Designing a minibinder for 7-carboxy-7-deazaguanine synthase

The target is 7-carboxy-7-deazaguanine synthase from the DPANN group, possibly just one domain of it.

Target sequence: MKGRIVEIFSSFQGEGLLAGKRQIFIRLAGCNLNCNYCDTKYAKVDGRWMDIDEVIDEVLRRMSNDLHSISFTGGEPLLQHKFVGEVVYKLKEQGFMTYLETNGTFPERLKEIIEGFDFTSIDIKLPSHFQNMDIEEYKQILNKELCSIQVSHDGGVITFVKMVLLRNTTYTEVEEICEELGKAIDDRAISLILQPVTPIGEVKTPTFEQLVRMSEIASCYIRSVYVLPQVHRYMGWR

Starting minibinder: MDEQLDRFYDRASRLDREIPDDEELTELLNQVQNAVFIVDYKAEEVAEQGGSEEARRELEAALAELYRQLDEILEEYRRRNS

In silico complex, binder last:
Amino acid sequence: MKGRIVEIFSSFQGEGLLAGKRQIFIRLAGCNLNCNYCDTKYAKVDGRWMDIDEVIDEVLRRMSNDLHSISFTGGEPLLQHKFVGEVVYKLKEQGFMTYLETNGTFPERLKEIIEGFDFTSIDIKLPSHFQNMDIEEYKQILNKELCSIQVSHDGGVITFVKMVLLRNTTYTEVEEICEELGKAIDDRAISLILQPVTPIGEVKTPTFEQLVRMSEIASCYIRSVYVLPQVHRYMGWR
Amino acid sequence: MDEQLDRFYDRASRLDREIPDDEELTELLNQVQNAVFIVDYKAEEVAEQGGSEEARRELEAALAELYRQLDEILEEYRRRNS
């Protein structure tokens, strides 16, 4: 079995509550979404075929005594969920901690392989993240993401939710989506990370005042809320 | 549908190995691979939705895009080997 891999590299995690932890990143090729803030669009047009043993060998070559976990990222790793499942199973057998970064739009695929992960970061997309998306199409994405969050946590995995905030993100959409998220989370111990976008193209970061208000709004519905930037983008980590 | 997708994956994998060190052809093949991933999950959605008309139309659109990209590669390959 082969998978299409963009890159394998060692660095520090720059996002969320594990920011600063040493990881080996496996970036899978392909993505099913066109978010206006995506800074890894090259994952759709880059990559090479690798078998499972080749991926494991590349991970072993990059081991270090400060290694925390192996991160599956991309594009969208669940486009290749069967390959990811085989790799993560072998890494778990060798005693590695494992981390998945996903846009959350494949809850049934996630359910097939969730037991192979120790951590997940699952996106919640906002309407402002898309250009000219029909409201019903957006609702389908949201419902899949909410389902993925539940699948992950109920699979025994430490689950983080990531919501990117833009200058043009409205307080109304933050409130509406956090209300839905709060219902889906219910009494589960899940943290929400509000991530101000790192500027790319015409996409601008929220002001401090906007972040304060969005954090207050989200906290009406979610017990555990953090505001954390993409640390690696500001520190020059890979 | 699954067997047809498996043949696409196998062909893409063989072609990637057999077109050595041509950066432009490699980039075209990479774009096709994303289109193949999209066809794969759209076909899965048709099965999950009991063959709904909307899901079928989305799969047909994804297949049309894949075939368009494959034609682009074949034209480029033929042009370079003529």
């Amino acid at each position: 079995m082969k998978g299409r891999i963009v890159e394998i590299f060692s660095s520090f995690q720059g996002e969320g509550l594990l920011a600063g932890k040493r990881q080996i990143f496996i970036r899978l090729a392909g993505c099913n979404l066109n978010c206006n803030y995506c800074d890894t669009k090259y994952a759709k047009v880059d990559g090479r075929w690798m078998d499972i043993d080749e991926v494991i060998d590349e991970v072993l070559r990059r081991m270090s005594n400060d290694l925390h976990s192996i991160s599956f990222t991309g594009g969208e790793p669940l486009l290749q969920h069967k390959f990811v499942g085989e790799v993560v199973y072998k890494l778990k057998e060798q005693g590695f901690m494992t981390y998945l970064e996903t846009n959350g739009t494949f809850p049934e695929r996630l359910k097939e392989i969730i037991e192979g992960f120790d951590f997940t970061s699952i996106d919640i997309k906002l309407p402002s993240h898309f250009q000219n998306m029909d409201i019903e199409e957006y609702k389908q994405i949201l419902n899949k993401e909410l389902c993925s969050i539940q699948v992950s946590h109920d699979g025994g995995v430490i689950t983080f939710v990531k919501m990117v905030l833009l200058r043009n993100t409205t307080y109304t959409e933050v409130e509406e989506i956090c209300e839905e998220l709060g219902k889906a989370i219910d009494d589960r111990a899940i943290s929400l990370i509000l991530q101000p976008v790192t500027p790319i193209g015409e996409v601008k970061t929220p002001t401090f005042e906007q972040l304060v208000r969005m954090s207050e709004i989200a906290s009406c519905y979610i017990r555990s809320v953090y505001v954390l930037p993409q640390v690696h983008r500001y520190m020059g980590w890979r | 549908m699954d067997e047809q997708l498996d043949r696409f994956y196998d062909r893409a994998s063989r072609l990637d190995r057999e077109i050595p060190d041509d950066e432009e052809l490699t980039e075209l093949l990479n774009q096709v691979q994303n289109a193949v991933f999209i066809v794969d999950y759209k076909a899965e959605e048709v099965a999950e939705q009991g063959g709904s008309e909307e899901a079928r139309r989305e799969l047909e659109a994804a297949l049309a895009e894949l075939y368009r990209q494959l034609d682009e590669i074949l034209e480029e390959y033929r042009r370079r080997n003529s």

All structures and binding outcomes here are computed predictions, and none has been checked by experiment.

1. The first mutant, Y41A, was predicted to improve binding. Tyr41, on the binder's second helix, had lain against the target's Asn32, Leu79 and Phe106, and alanine kept only the contact with Phe106. Around it, the binder's Asn34 reached target Gly30, binder Phe37 traded Gly30 for Trp49, and binder Asp16 lost its salt bridge to target Arg4. The tyrosine may have been too bulky for the helix to settle comfortably against these target residues. This mutant became the parent, the design on which the next replacement was made.

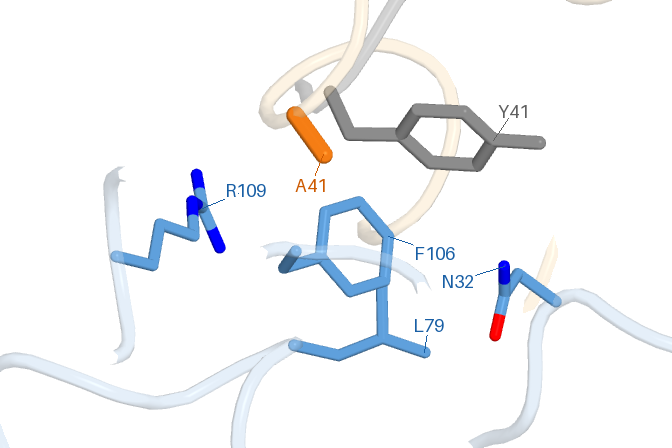
Y41A beside target Asn32, Leu79, Phe106 and Arg109, with the old side chain in gray, the new one in orange and the target's residues in blue. Each close-up shows one of several predicted models, with close polar atoms joined by dashes; a bond that most other predictions lack is treated as absent in the text.

2. With E44D, the modelled interaction got stronger. Glu44, on the second helix, had formed a salt bridge with target Arg109 but also sat near the negatively charged target Glu112. Aspartate, one methylene shorter, held on to the arginine without coming so close to the glutamate, so it plausibly kept the attraction and shed some repulsion. The binder's Phe37 also regained target Gly30, and its Glu48 came to rest against target Glu108. The replacement was carried forward.

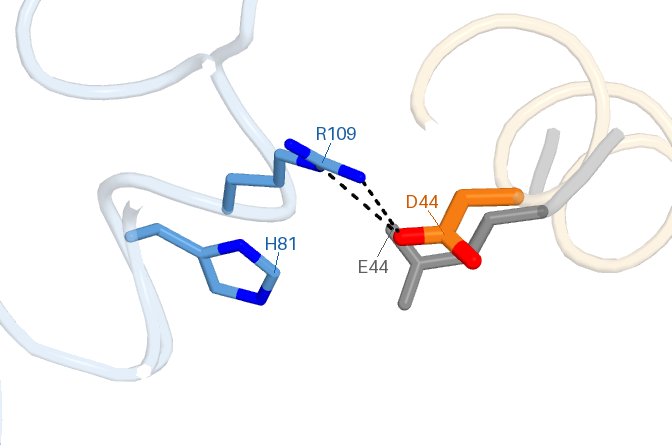
E44D with target His81 and Arg109.

3. D16S was disfavored by the calculation. In this parent, Asp16 on the first helix had no lasting contact with the target, and serine made none either, so the contacts do not explain the result. The parent kept its aspartate.

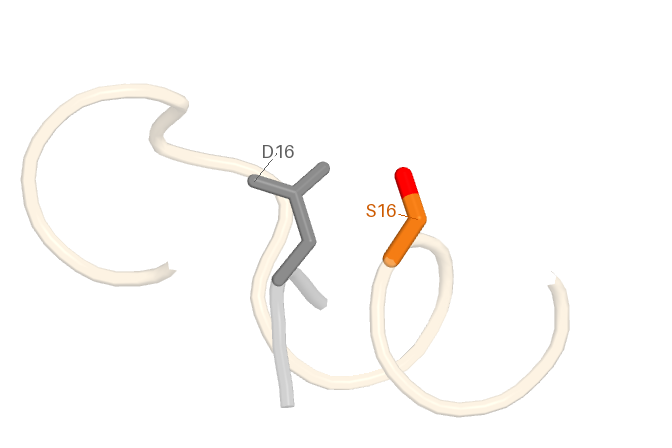
D16S, with no target residue near enough to show.

4. E45F was expected to be a much weaker binder. Glu45, on the second helix, had paired with target Lys144, whereas the uncharged phenylalanine found no stable partner. The binder also moved on the target. Its Ser13 and Asp16 met target Trp49, and Asp16 bridged to Arg4, but its Asn30 lost a contact with Arg4 and a hydrogen bond to Trp49, and its Asn34 left target Lys44. The Glu45 salt bridge probably helped hold this end of the helix in place. The mutant was dropped.

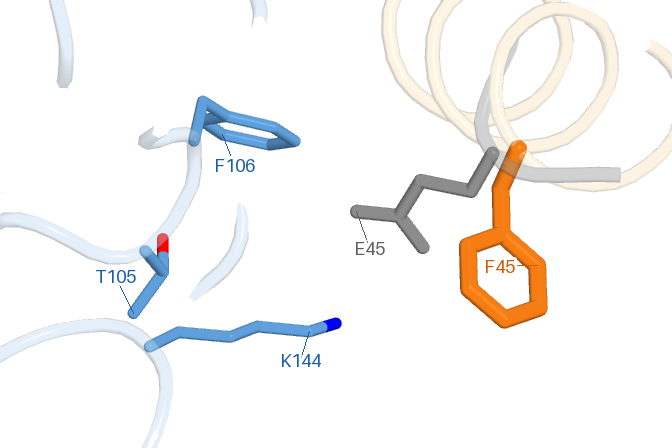
E45F with target Thr105, Phe106 and Lys144.

5. The double mutant D16S/R57Q was a poorer predicted binder than the parent. Neither position 16 on the first helix nor position 57 on the third engaged the target consistently, before or after. The one change at the interface was the loss of the hydrogen bond from binder Asn30 to target Trp49. Since D16S had already been disfavored alone, the result says little about R57Q, and neither was kept.

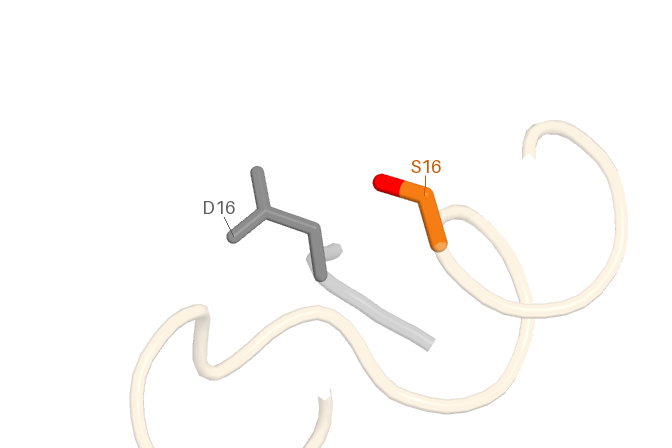
The D16S site in the double mutant, with no target residue in range.

6. P20S/N30G was predicted to improve binding by a wide margin. Position 20, in a binder loop, stayed clear of the target as either residue. Asn30, on the second helix, had hydrogen-bonded to target Arg4 and Trp49, while glycine only grazed Arg4, Lys44 and Val45. The first helix now joined in, with Tyr9 and Ser13 lying against target Trp49 and Asp16 forming a salt bridge to Arg4, although binder Asn34 lost touch with target Lys44. Removing the asparagine side chain may have made room for that helix, or replacing the proline may have freed the loop to reposition it. The two replacements were never tested apart, and both went into the new parent.

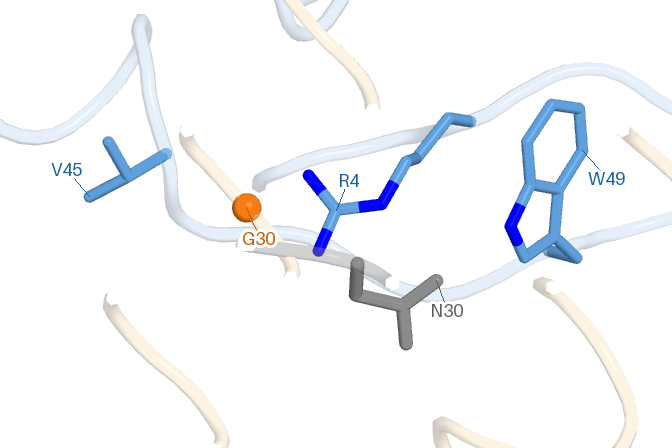
N30G with target Arg4, Val45 and Trp49.

7. The calculation disfavored R17G/D44K. Glycine took the first helix's Arg17 away from the similarly charged target Lys2, but glycine also tends to destabilize helices. Lys44 on the binder gave up the salt bridge to target Arg109, instead hydrogen-bonding to His81 and pairing with Glu112. Binder Phe37 lost target Gly30, and binder Glu48 lost target Glu108. A positive charge beside Arg109 could be costly, but either replacement might account for the decline. The parent stayed as it was.

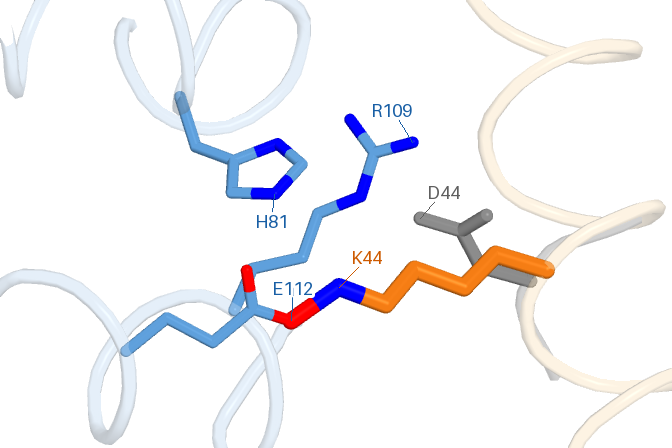
D44K with target His81, Arg109 and Glu112.

8. D2E was predicted to impair binding. Asp2, at the start of the first helix, had not engaged the target, and the longer glutamate reached a salt bridge with target Lys82. Binder Asp16 gained a contact with target Trp49, and binder Glu54 a hydrogen bond to target Gln140. However, binder Gln33 lost its hydrogen bond to Trp49, and binder Lys42 approached the positive target Lys144. A new bridge at the edge may not have been worth those changes elsewhere, and the replacement was discarded.

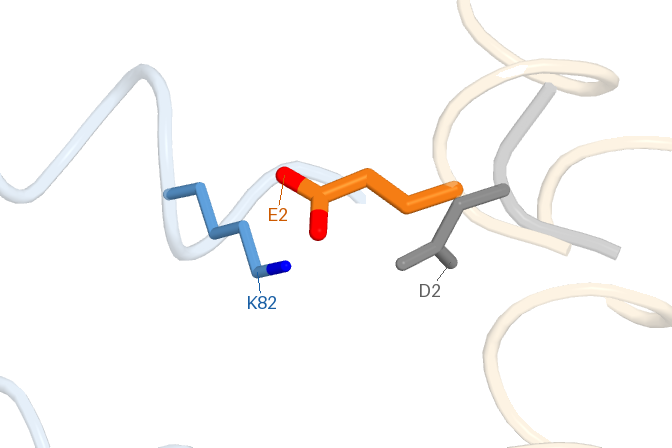
D2E with target Lys82.

9. E27D left predicted binding essentially unchanged. Both acids, on the second helix, only brushed target Val45. With so little contact, side-chain length apparently mattered little, and Glu27 was retained.

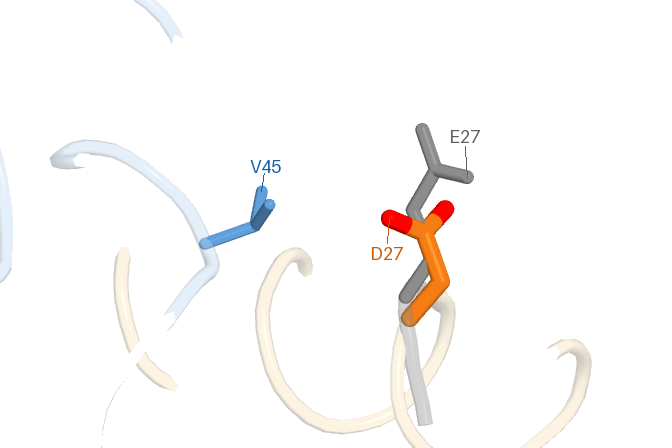
E27D with target Val45.

10. The modelled interaction got weaker with S13M. Ser13, on the first helix, had rested against target Trp49, and methionine touched both Trp49 and Lys2. Binder Arg17 and Glu48 moved away from the like charges of target Lys2 and Glu108, but binder Gln33 again lost its hydrogen bond to Trp49, and binder Lys42 again neared target Lys144. The larger side chain may have crowded the arrangement around the tryptophan. Serine stayed.

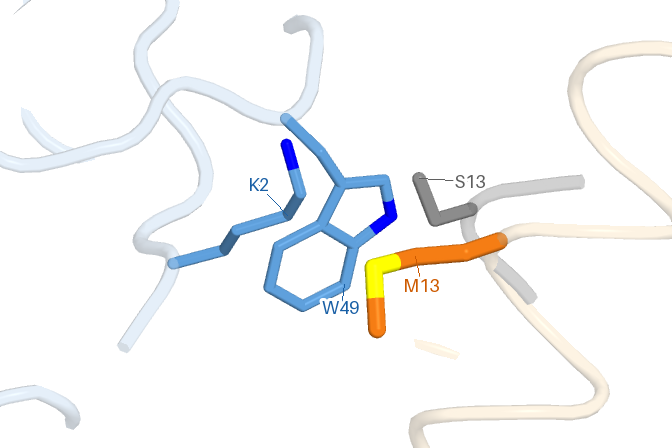
S13M with target Lys2 and Trp49.

11. D44N was predicted to bind about as well as the parent. The salt bridge from binder Asp44 to target Arg109 became a hydrogen bond, while binder Asn34 regained target Lys44 and binder Phe37 let go of target Gly30. Together with the earlier variants, this suggests that position 44 benefits from a short side chain that can accept a hydrogen bond from Arg109, with or without a charge. With no gain, the parent kept Asp44.

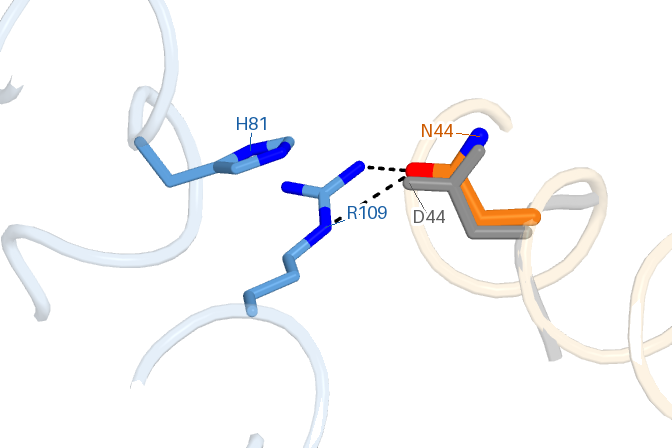
D44N with target His81 and Arg109.

12. Q31R was expected to be a weaker binder. Gln31, on the second helix, had just skimmed target Val45, and arginine lay against it more fully. Binder Glu54 gained a hydrogen bond to target Gln140, and binder Glu48 drew away from the charge of target Glu108. Once more, though, binder Gln33 lost its hydrogen bond to target Trp49 and binder Lys42 came near target Lys144. Those two changes had also accompanied D2E and S13M, which hints at a shared, less favorable fit. The replacement was not kept.

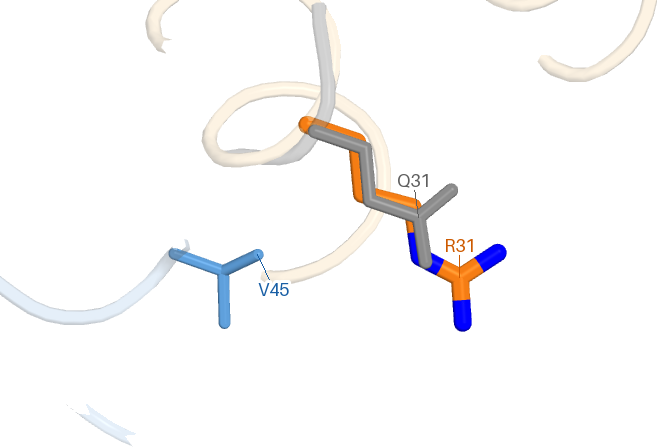
Q31R with target Val45.

13. D16G/F37A was predicted to impair binding. Glycine removed the salt bridge from binder Asp16 to target Arg4. Phe37, in the middle of the second helix, had spread its ring across target Arg4, Gly30, Trp49, Leu79 and Gln80, and alanine reached only Leu79. Losing that much buried surface is a likely cost, although its share cannot be separated from that of D16G. Both original residues remained.

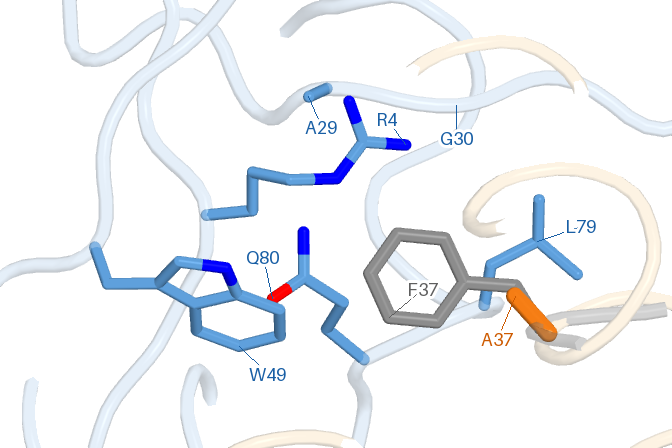
F37A with target Arg4, Ala29, Gly30, Trp49, Leu79 and Gln80.

14. E48K was strongly disfavored by the calculation. Glu48, late in the second helix, had leaned on target Glu108 with its charge close to both Glu108 and Glu112. Lysine kept the Glu108 contact and formed a salt bridge with Glu112, while binder Ile38 reached target Leu79 and binder Glu54 reached target Gln140. The only evident drawback was binder Lys42 approaching target Lys144, so the contacts hardly explain so large a drop. Glu48 was kept.

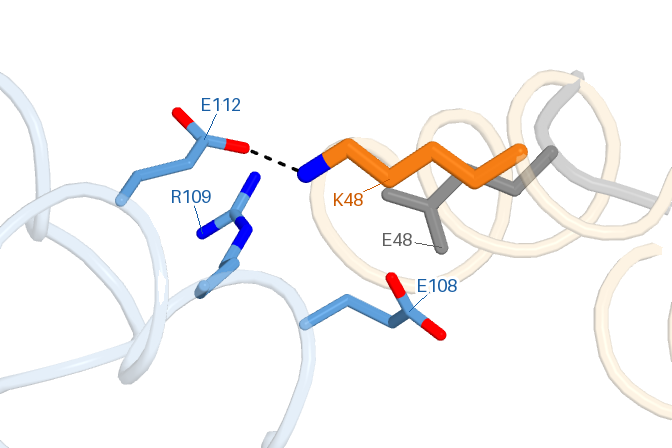
E48K with target Glu108, Arg109 and Glu112.

15. R17A gave a poorer predicted binder. Alanine removed the positive charge that the binder's first helix had held near target Lys2, and it made no contact of its own. The contacts offer no reason for the decline, though the arginine may have had a role within the binder itself. The parent was unchanged.

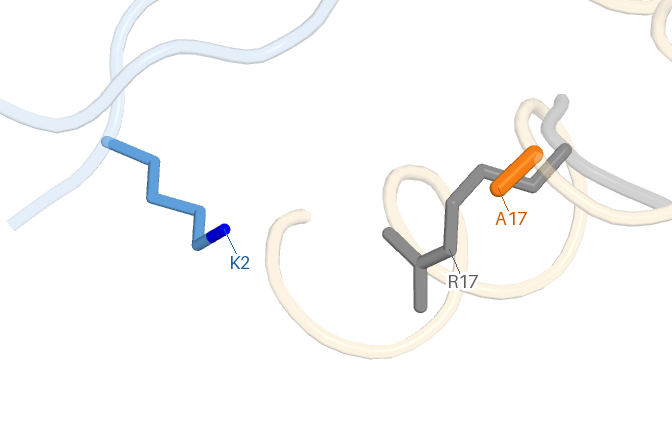
R17A with target Lys2.

16. V36A was favored by the calculation. Neither valine nor alanine at this second-helix position made a persistent contact with the target, and no other contacts changed, so any explanation is indirect. Alanine suits a helix better than the branched valine, and it may have steadied the stretch next to binder Phe37. This mutant became the parent.

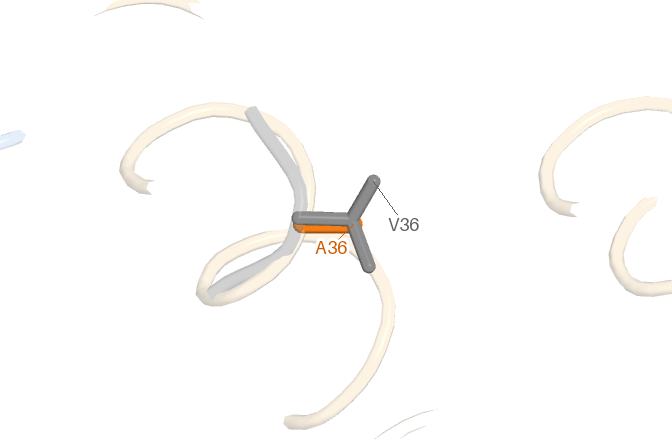
V36A, with no target residue close enough to appear.

17. With L70A, the modelled interaction got much weaker. Position 70, on the third helix, was away from the target in both designs. At the interface, binder Gln33 switched its hydrogen bond from target Trp49 to Arg4. The leucine probably belongs to the binder's hydrophobic core, where shrinking it could loosen the support behind the binding helix. The replacement was rejected.

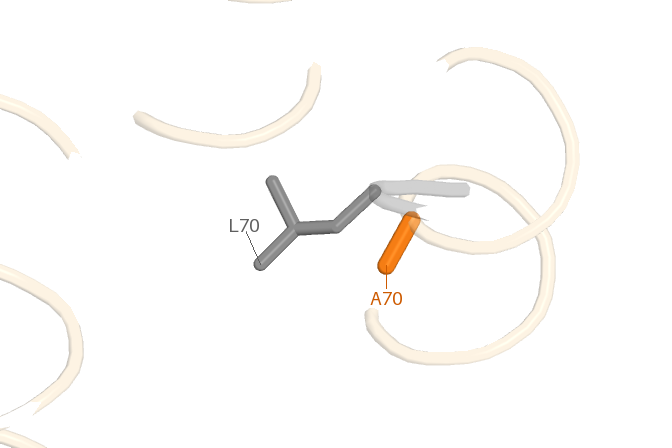
L70A, with the old binder superposed on the new pose and no target residue near enough to show.

The best design overall came from mutant 16 and carried P20S/N30G/V36A/Y41A/E44D. It was predicted to bind far better than the starting minibinder, with a confidently modelled interface.

Final sequence: MDEQLDRFYDRASRLDREISDDEELTELLGQVQNAAFIVDAKADEVAEQGGSEEARRELEAALAELYRQLDEILEEYRRRNS

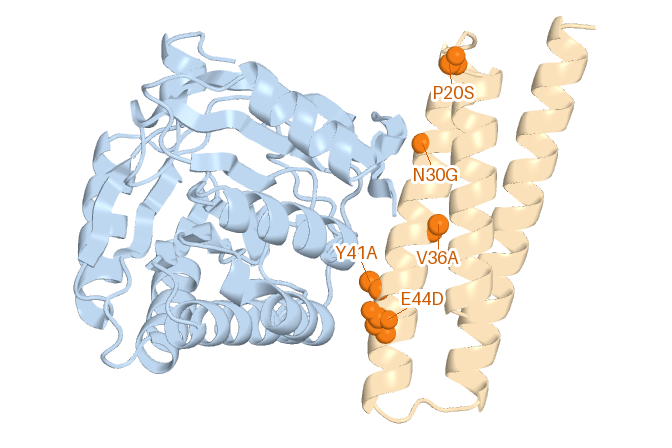
The final complex, with the target in pale blue, the binder in pale orange and the side chains that differ from the start as orange spheres.

For this target, the predictions favor a binder whose second helix carries most of the interface. At its center, the large aromatic Phe37 covers target Arg4, Trp49, Leu79 and Gln80. Beside it, binder Gln33 hydrogen-bonds to target Trp49, Asn34 hydrogen-bonds to the backbone of target Cys31, and Ile38 rests on target Asn32. Further along, the binder's Asp40 and Asp44 pair with target Arg109, and its Glu45 pairs with target Lys144. Position 44 does best with a short side chain, either aspartate or asparagine.

The calculations also favor small residues at several binder positions: alanine at 41 against target Phe106, alanine at 36, and glycine at 30 in combination with serine at 20. On the first helix, Tyr9 and a small Ser13 add to the contact with target Trp49. Asp16, Arg17, Glu48 and Leu70 are worth keeping, even though their contacts do not show why.

The predictions argue against extra bulk at binder positions 13, 31 and 41, against trading the acid at 45 for an aromatic ring, and against lysine at 48 and possibly 44. Changes that cost Gln33 its hydrogen bond to target Trp49 consistently came with weaker predicted binding, and neither a new salt bridge nor the removal of a repulsion guaranteed a predicted gain.